The target is a DinB family protein from Bacillaceae.

Target sequence: MTAQNQLVSHFLSHRNVTIELAEKISREHYDYKPAETSMSAQELVKHIVYSFLMFANVINDGNGSAIQNKPKEEAETDLVKLAEACTEKTTNILSQLTEEQLNREIDLTASFGRKITGAALLQLAMEHEIHHKGNLFVYVREMGHTELPFYQQKS

Starting minibinder sequence: MKKKKITFFELEIFFMFYFEAQRDGDEEITAKILKEILTSQYGSDNIDEVLEGINLSTLYELYGKSEVEEFLSAFANR

The two are predicted to dock like this:
């Protein structure tokens, strides 16, 4: 298994759980917030999938321009189909990343005050999704779903 | 000149990079650079003005109030 295949497999092991949780969100609950300070359920799912795509673009490009030129929101209103479309875009990027792109230092000093390797930024992207996915479990449980998956798929 | 507004995602990146720098012992130099970015890109050396329109309560919920306040105070030269 190539490094790209292992990277994609690891990403999907978490993302597929995010999508499985999104599948439990009926349209009546898209605007549900567990607290007034929370994102809505659909905002949180969109935040997870758009944020990772932006991280993936930065890693691929070797600069921060993707954050300033954010992807247009998907026109799709079905949350699962939207998340799947974003996931396909992210997977296409990750599958093409080279070891050189992962090992190179990306100079984000002018935009975000630090230099960071592609691999370190990828780890931050994974941590960001895992953190938000942990919150998404609570949303889905509050909607009444008690049989929930493990936080990471095994295969 | 129109003030540029920071997005929630950009603020999350600033937050994550500040605490990554803290783990490396570089938080003071990183905060200085971030303050320069706020002034040059967002037209203000006042973090509260840059954050106008951001719901900070969402950031507190996701990342903890004390950690967010520590991050914000790194830009406050008072």
């Amino acid at each position: 298994m190539t490094a790209q295949n292992q990277l994609v497999s690891h990403f999907l092991s978490h993302r597929n759980v995010t999508i499985e949780l999104a599948e439990k969100i009926s349209r009546e609950h898209y605007d549900y917030k567990p607290a007034e300070t929370s994102m809505s359920a659909q905002e949180l799912v969109k935040h997870i999938v758009y944020s990772f795509l932006m991280f993936a673009n930065v890693i691929n490009d070797g600069n921060g321009s993707a954050i300033q030129n954010k992807p247009k929101e998907e026109a799709e209103t079905d949350l699962v189909k939207l998340a799947e479309a974003c996931t396909e875009k992210t997977t296409n990027i990750l599958s093409q990343l080279t070891e050189e792109q992962l090992n190179r230092e990306i100079d984000l000093t002018a935009s975000f005050g630090r230099k960071i390797t592609g691999a370190a930024l990828l780890q931050l992207a994974m941590e960001h999704e895992i953190h938000h996915k942990g919150n998404l479990f609570v949303y889905v449980r509050e909607m009444g779903h008690t049989e929930l998956p493990f936080y990471q798929q095994k295969s | 000149m129109k003030k540029k507004k920071i997005t929630f995602f950009e603020l999350e990146i600033f937050f994550m990079f500040y605490f990554e720098a803290q783990r490396d012992g570089d938080e003071e130099i990183t905060a200085k650079i971030l303050k320069e970015i706020l002034t040059s890109q967002y037209g203000s050396d006042n973090i509260d003005e840059v954050l106008e329109g951001i719901n900070l309560s969402t950031l507190y919920e996701l990342y903890g109030k004390s950690e967010v306040e520590e991050f914000l105070s790194a830009f406050a030269n008072r």

All structures and binding effects here are computed, not measured, so even the plausible ones remain predictions.

Round 1 makes the change Y60K in the binder's fourth helix, where Tyr60 has no steady contact with the target. Should the binder carry Y60K, its predicted affinity will fall sharply. No reliable binding arrangement emerges, and the contacts do not explain why. The tyrosine may support the binder's own fold.

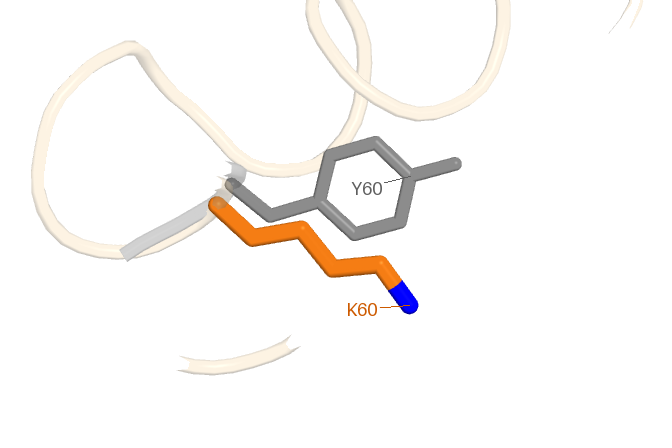
Y60K, with no target residue near enough to draw; in the close-ups, old side chains are gray, new ones orange and target residues blue. The close-ups each come from a single predicted structure, whose polar contacts are dashed; the discussion ignores those that don't recur across predictions.

Round 2 tries E12L in the first helix. The binder's Glu12 hydrogen-bonds to the target's His47, His128 and His132, and rests against His128. Predicted affinity after E12L: greatly reduced. The model cannot place the variant with confidence. Leucine has no side-chain oxygens, so it presumably leaves this histidine cluster without a polar partner.

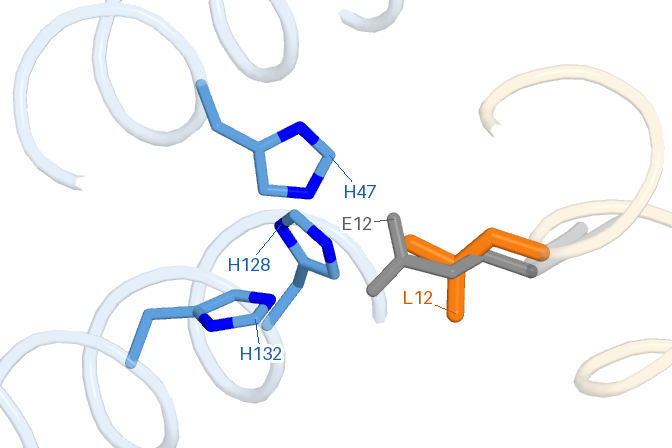
E12L laid onto the earlier design's pose, with the target's His47, His128 and His132.

Round 3 combines F14V/F17L/E61L. The binder's Phe14 lies against the target's Phe112, and its Phe17 nestles among Leu108, Phe112, Arg114, Ile116 and Leu124. Its Glu61 hydrogen-bonds to the target's Thr37 and Ser38. With these changes, the binder's modelled hold loosens drastically. No dependable complex is found. Smaller side chains may underfill the hydrophobic patch, and Leu61 cannot keep the glutamate's hydrogen bonds, but the blame cannot be divided.

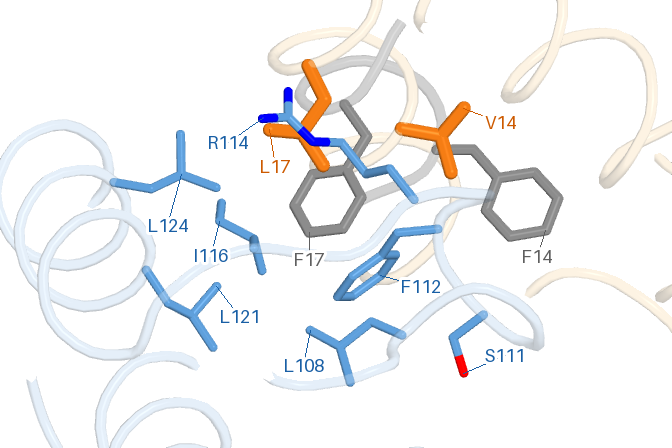
F17L and F14V, with target residues including Leu108, Phe112, Arg114, Ile116 and Leu124.

Round 4 tests M16T. The binder's Met16, in the first helix, leans on the target's His128. Should the binder carry M16T, its affinity is expected to drop steeply. The variant's placement is uncertain. Threonine is short and branches close to the backbone, so it probably cannot cover the surface that a long, flexible methionine reaches.

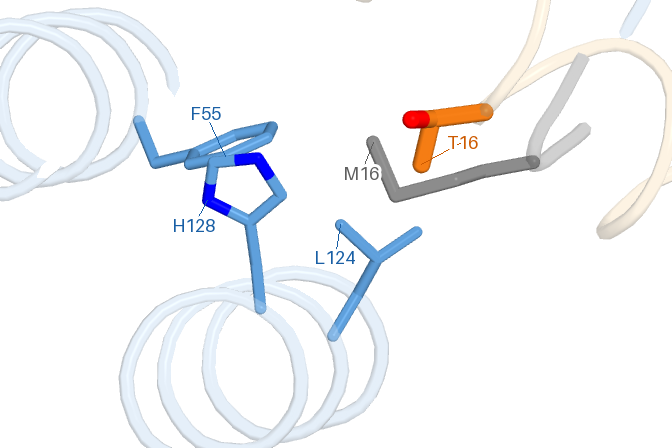
M16T, with the target's Phe55, Leu124 and His128.

Round 5 makes E20D, one helical turn further along, where the binder's Glu20 forms a salt bridge with the target's Arg114. Computed affinity after E20D: essentially unchanged. Asp20 keeps the bridge, suggesting that either acid can reach the flexible arginine. The binder's Thr30 gains a contact with the target's Gly113, while its Phe8, Phe9 and Glu10 lose some packing. The starting design remains the running best.

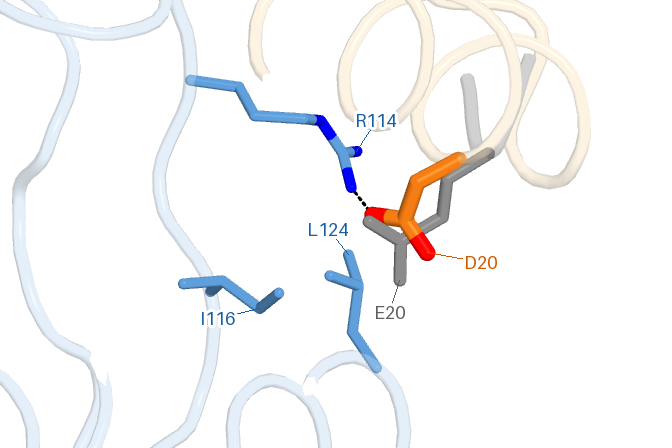
E20D, with the target's Arg114, Ile116 and Leu124.

Round 6 moves to the second helix with I33N. The binder's Ile33 sits against the target's Thr109 and Gly113. With I33N, the predicted hold on the target tightens. Asn33 makes no steady contact, but the binder's Gln41 gains a hydrogen bond to the target's Gln68. A polar side chain may suit this edge of the interface and let the helix settle differently, though the link is indirect. I33N is carried into the running best.

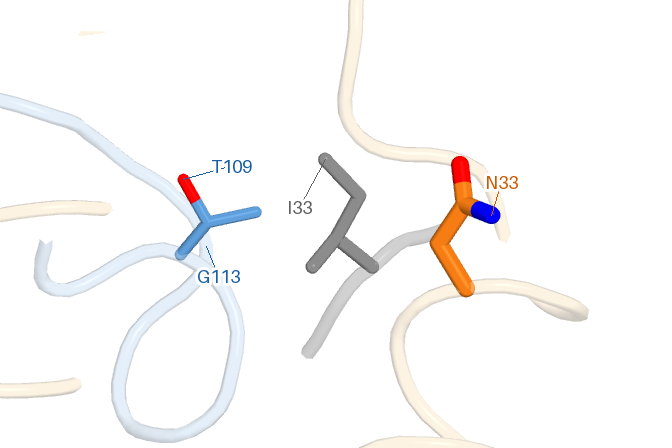
I33N, with the target's Thr109 and Gly113.

Round 7 tries E61K. From the fourth helix, the binder's Glu61 hydrogen-bonds to the target's Thr37 and to both the side chain and backbone of Ser38. Should the binder carry E61K, its computed affinity will fall a long way. No convincing bound structure results. Hydroxyl and backbone NH groups can donate hydrogen bonds to a carboxylate, whereas lysine's charged amine cannot accept them, which likely costs the binder its grip on this loop.

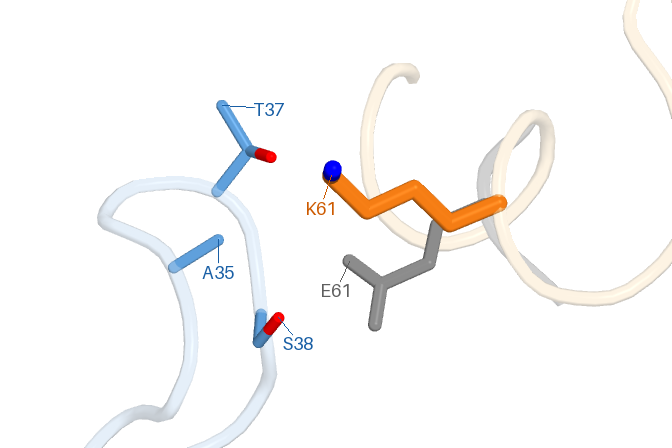
E61K, with the target's Ala35, Thr37 and Ser38.

Round 8 combines I29Q/Q41T/Y63N. The binder's Ile29 only grazes the target's Gly113, its Gln41 bonds to Gln68 and lies against Ala110 and Ser111, and its Tyr63 rests on His131. Predicted affinity after these changes: reduced. None of the new residues keeps a steady contact. Salt bridges appear from the binder's Glu10 and Asp24 to the target's Lys70 and Arg114, but packing is lost around the binder's Phe8, Phe9 and Glu10. The shorter Thr41 and Asn63 may simply fall short of the target, although no single change is isolated. All are discarded.

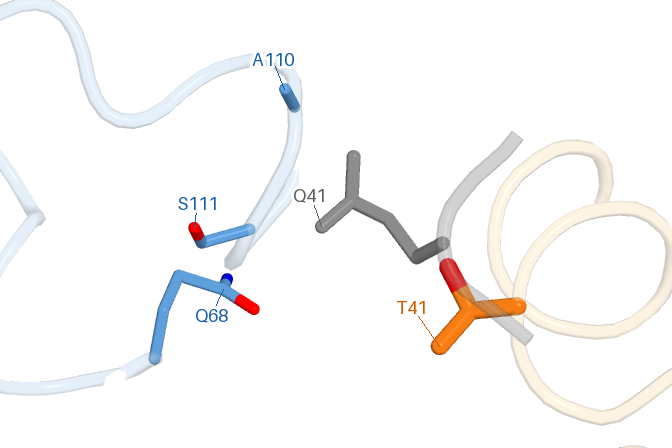
Q41T, with the target's Gln68, Ala110 and Ser111.

Round 9 tests I13T in the first helix. The binder's Ile13 touches the target's Phe55, Ile67 and Phe112. With I13T, the binder's modelled grip tightens. Thr13 stays against both phenylalanines but leaves Ile67. The binder's Phe9 also leaves Ile67, and its Glu10 leaves Phe112. Lost contacts do not explain a gain, but threonine keeps isoleucine's branched shape with less bulk and may seat more easily beside the rings. I13T joins I33N in the running best.

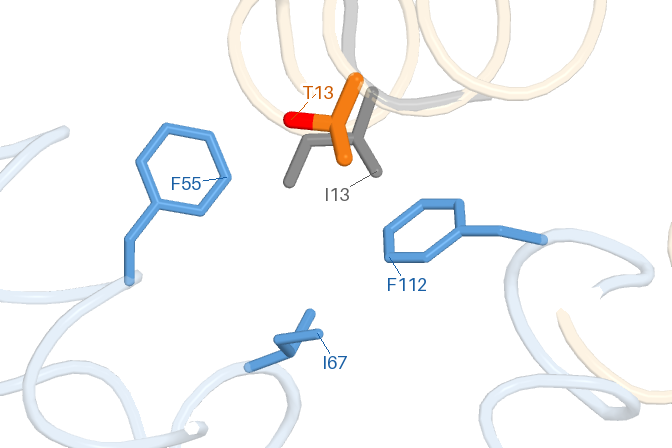
I13T, with the target's Phe55, Ile67 and Phe112.

Round 10 makes F8M. The binder's Phe8, at the start of the first helix, lies against the target's Met39 and His47. Should the binder carry F8M, its predicted affinity will plunge. The model finds no trustworthy way to seat it. Methionine is also hydrophobic, so the result suggests that the flat, rigid ring matters here.

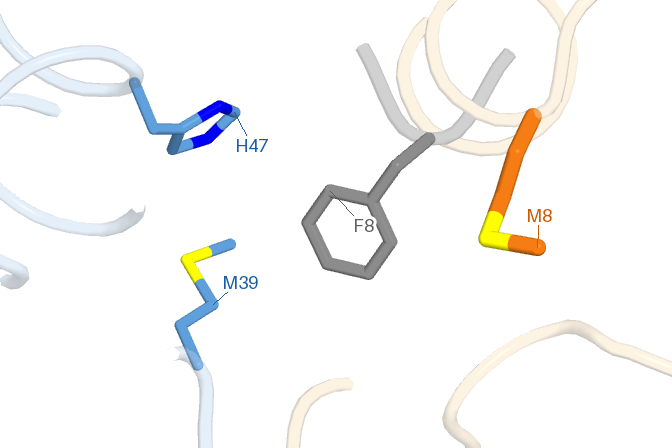
F8M laid onto the earlier design's pose, with the target's Met39 and His47.

Round 11 combines E10I/S57A/A76E. In the running best, the binder's Glu10 touches the target's Ile67, its Ser57 touches Thr37, and its Ala76 has no steady partner. Expected affinity after these changes: reduced. Ile10 keeps Ile67 and adds Phe112, Ala57 still meets Thr37, and Glu76 makes no lasting contact. Elsewhere, the binder's Ile37 gains the target's Phe112 and its Gln41 loses Ser111. These shifts do not explain the decline, and the set is dropped.

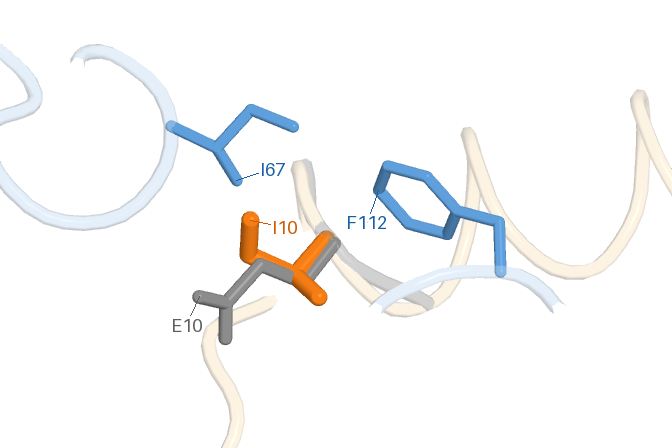
E10I, with the target's Ile67 and Phe112.

Round 12 tries L62Y in the fourth helix. The binder's Leu62 rests on the target's His132, and its backbone hydrogen-bonds to His131. With L62Y, the predicted hold is about the same. Tyr62 keeps those interactions, adds packing against the target's Met39 and Asn135, and hydrogen-bonds to Tyr139 and the Met39 backbone. However, the binder's Phe8 loses Met39, so the larger ring may partly be trading one contact for another. The running best keeps Leu62.

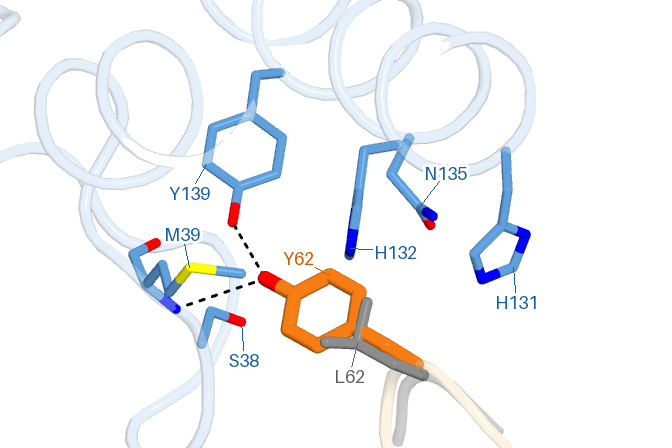
L62Y, with target residues including Met39, His131, His132, Asn135 and Tyr139.

Round 13 combines F14M/E20L/I37V. The binder's Phe14 touches the target's Phe112, and its Ile37 touches Ala110 and Ser111. Its Glu20 pairs with the target's Arg114 but also lies near the like-charged Glu127. Should the binder carry these changes, its computed affinity will rise. Met14 and Val37 keep their predecessors' partners, while Leu20 gives up the salt bridge and settles on the target's Leu124.

The binder's Thr30 now meets the target's Gly113, and its Asn33 touches Thr109 and bonds to the Gly113 backbone, although its Glu10 and Gln41 lose packing. Replacing charge repulsion with hydrophobic contact at position 20 is a plausible benefit, but no change can be credited alone. All three enter the running best.

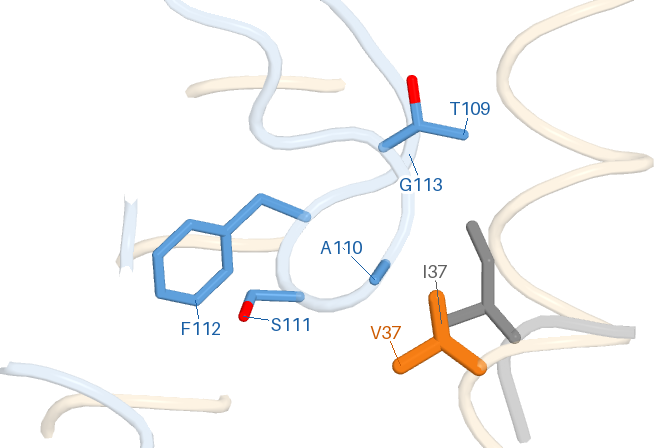
I37V, with the target's Thr109, Ala110, Ser111, Phe112 and Gly113.

Round 14 tests E12D. The binder's Glu12 is still hydrogen-bonded to the target's His47, His128 and His132. Predicted affinity after E12D: much reduced. Asp12 bonds to His47 and His128 but misses His132. Other contacts shift too: the binder's Leu20 moves from the target's Leu124 to Arg114, and its Glu61 loses bonds to Thr37 and the Ser38 backbone. The charge is the same, so the likely problem is reach, with the shorter acid pulling the binder out of alignment.

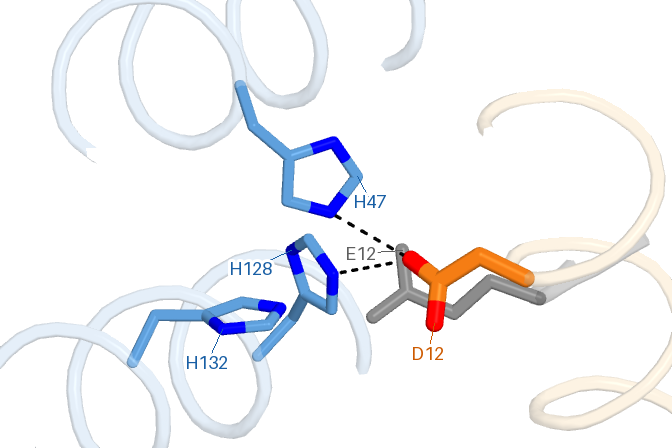
E12D, with the target's His47, His128 and His132.

Round 15 makes Q41K in the second helix, where the binder's Gln41 now hydrogen-bonds to the backbone of the target's Ala110. With Q41K, the modelled hold is roughly unchanged. Lys41 bonds to the target's Ser111 instead. One long hydrogen-bond donor seems to serve as well as the other, and the running best keeps Gln41.

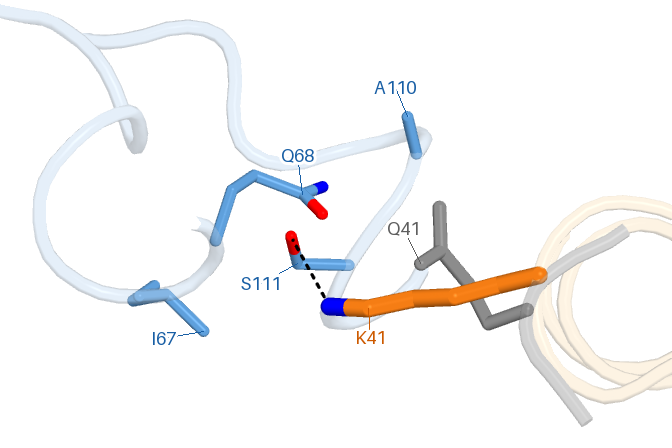
Q41K, with the target's Ile67, Gln68, Ala110 and Ser111.

Round 16 combines F8N/T13L/N33S. The binder's Phe8 lies against the target's Met39 and His47, and its Thr13 against Phe55 and Phe112. Its Asn33 touches Thr109 and Gly113, bonding to the latter's backbone. Should the binder carry these changes, its predicted affinity will fall sharply. Asn8 and Ser33 have no steady contacts, while Leu13 keeps both phenylalanines and adds the target's Met54. Among other shifts, the binder's Phe9 loses the target's Phe55, its Leu20 loses Leu124, and its Asp24 loses the bridge to Arg114. Removing the ring at position 8 is a reasonable suspect, given F8M, but the other changes may contribute. None is kept.

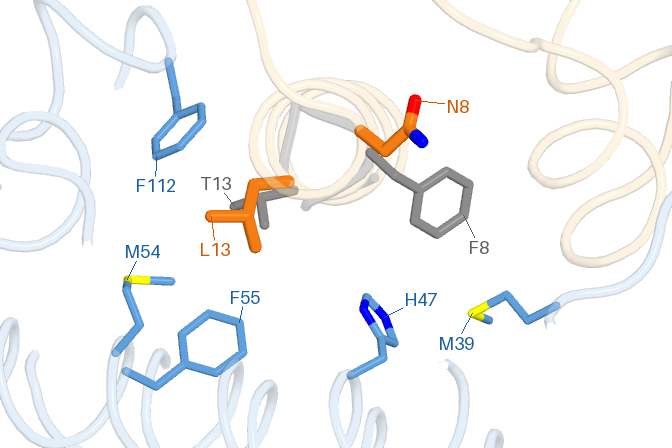
T13L and F8N, with the target's Met39, His47, Met54, Phe55 and Phe112.

Round 17 tries E12H, replacing the binder's glutamate that links the target's His47, His128 and His132. Computed affinity after E12H: greatly reduced. The variant has no well-defined position on the target. Histidine can form hydrogen bonds, but its bulky, usually neutral ring probably cannot reproduce the charge and geometry of a carboxylate.

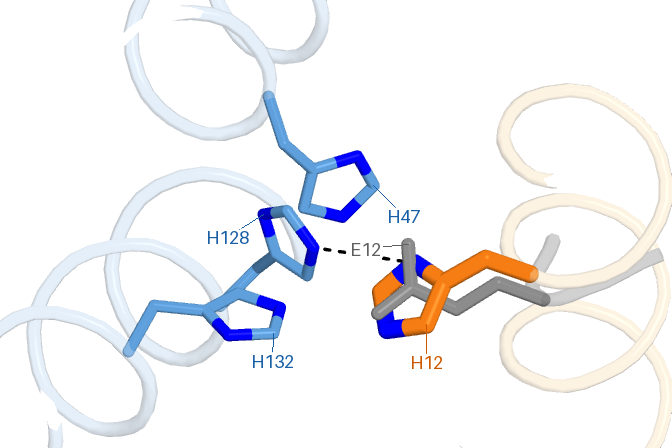
E12H, with the target's His47, His128 and His132.

Round 18 tests E12R, placing a positive side chain where the binder's Glu12 meets those same target histidines. With E12R, the predicted hold loosens severely. Again, no credible complex emerges. Together with leucine, aspartate and histidine, arginine supports the inference that this site needs both a negative charge and glutamate's length. Glu12 stays.

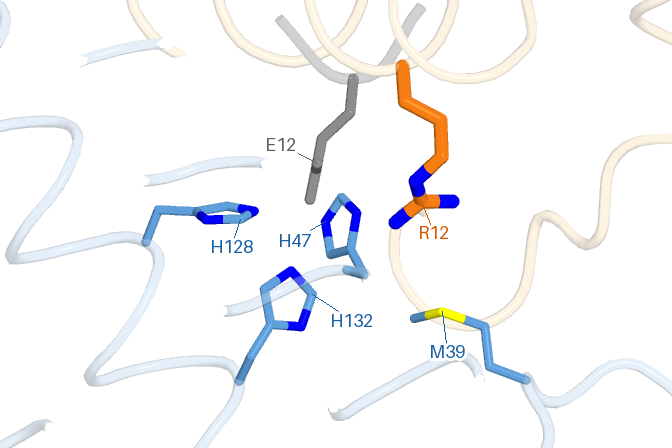
E12R, with the target's Met39, His47, His128 and His132.

The best design overall comes from round 13 and carries I13T/F14M/E20L/N33 in place of the starting residues, together with I37V; the asparagine is the I33N change from round 6. It is predicted to bind far better than the starting design, with a confidently modelled interface.

Final sequence: MKKKKITFFELETMFMFYFLAQRDGDEEITAKNLKEVLTSQYGSDNIDEVLEGINLSTLYELYGKSEVEEFLSAFANR

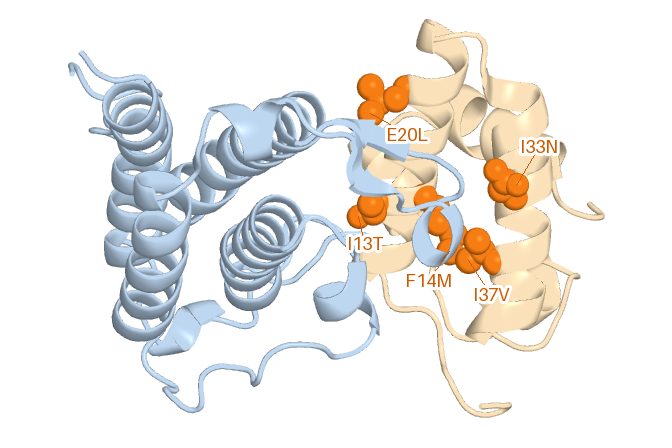
The whole final complex, with the target in pale blue, the binder in pale orange and side chains that differ from the start as orange spheres.

Above all, the predictions favor a glutamate at binder position 12, facing the target's His47, His128 and His132. Around it, they favor an aromatic ring at 8 against the target's Met39 and His47, and a long, flexible methionine at 16 against Leu124 and His128. Another glutamate, at binder position 61, suits the target's Thr37 and Ser38 loop. Tyr60 is also worth keeping in the binder, despite lacking a steady target contact.

The target's hydrophobic surface is covered by the binder's Phe9, near Met54 and Phe55, and its Phe17, among Leu108, Phe112, Ile116, Leu121 and Leu124, though neither is tested alone. The models prefer a small threonine at binder position 13 and a polar asparagine at 33 to the original isoleucines. They favor Met14, Leu20 and Val37 as a group, with the binder's Asp24 still pairing with the target's Arg114. Position 41 accepts glutamine or lysine, and 62 accepts leucine or tyrosine.

The predictions argue against shortening, neutralizing or reversing the acid at binder position 12, removing the ring at 8, putting threonine at 16, or putting lysine at 60 or 61. They also caution against adding contacts for their own sake, since extra packing here does not reliably improve predicted binding.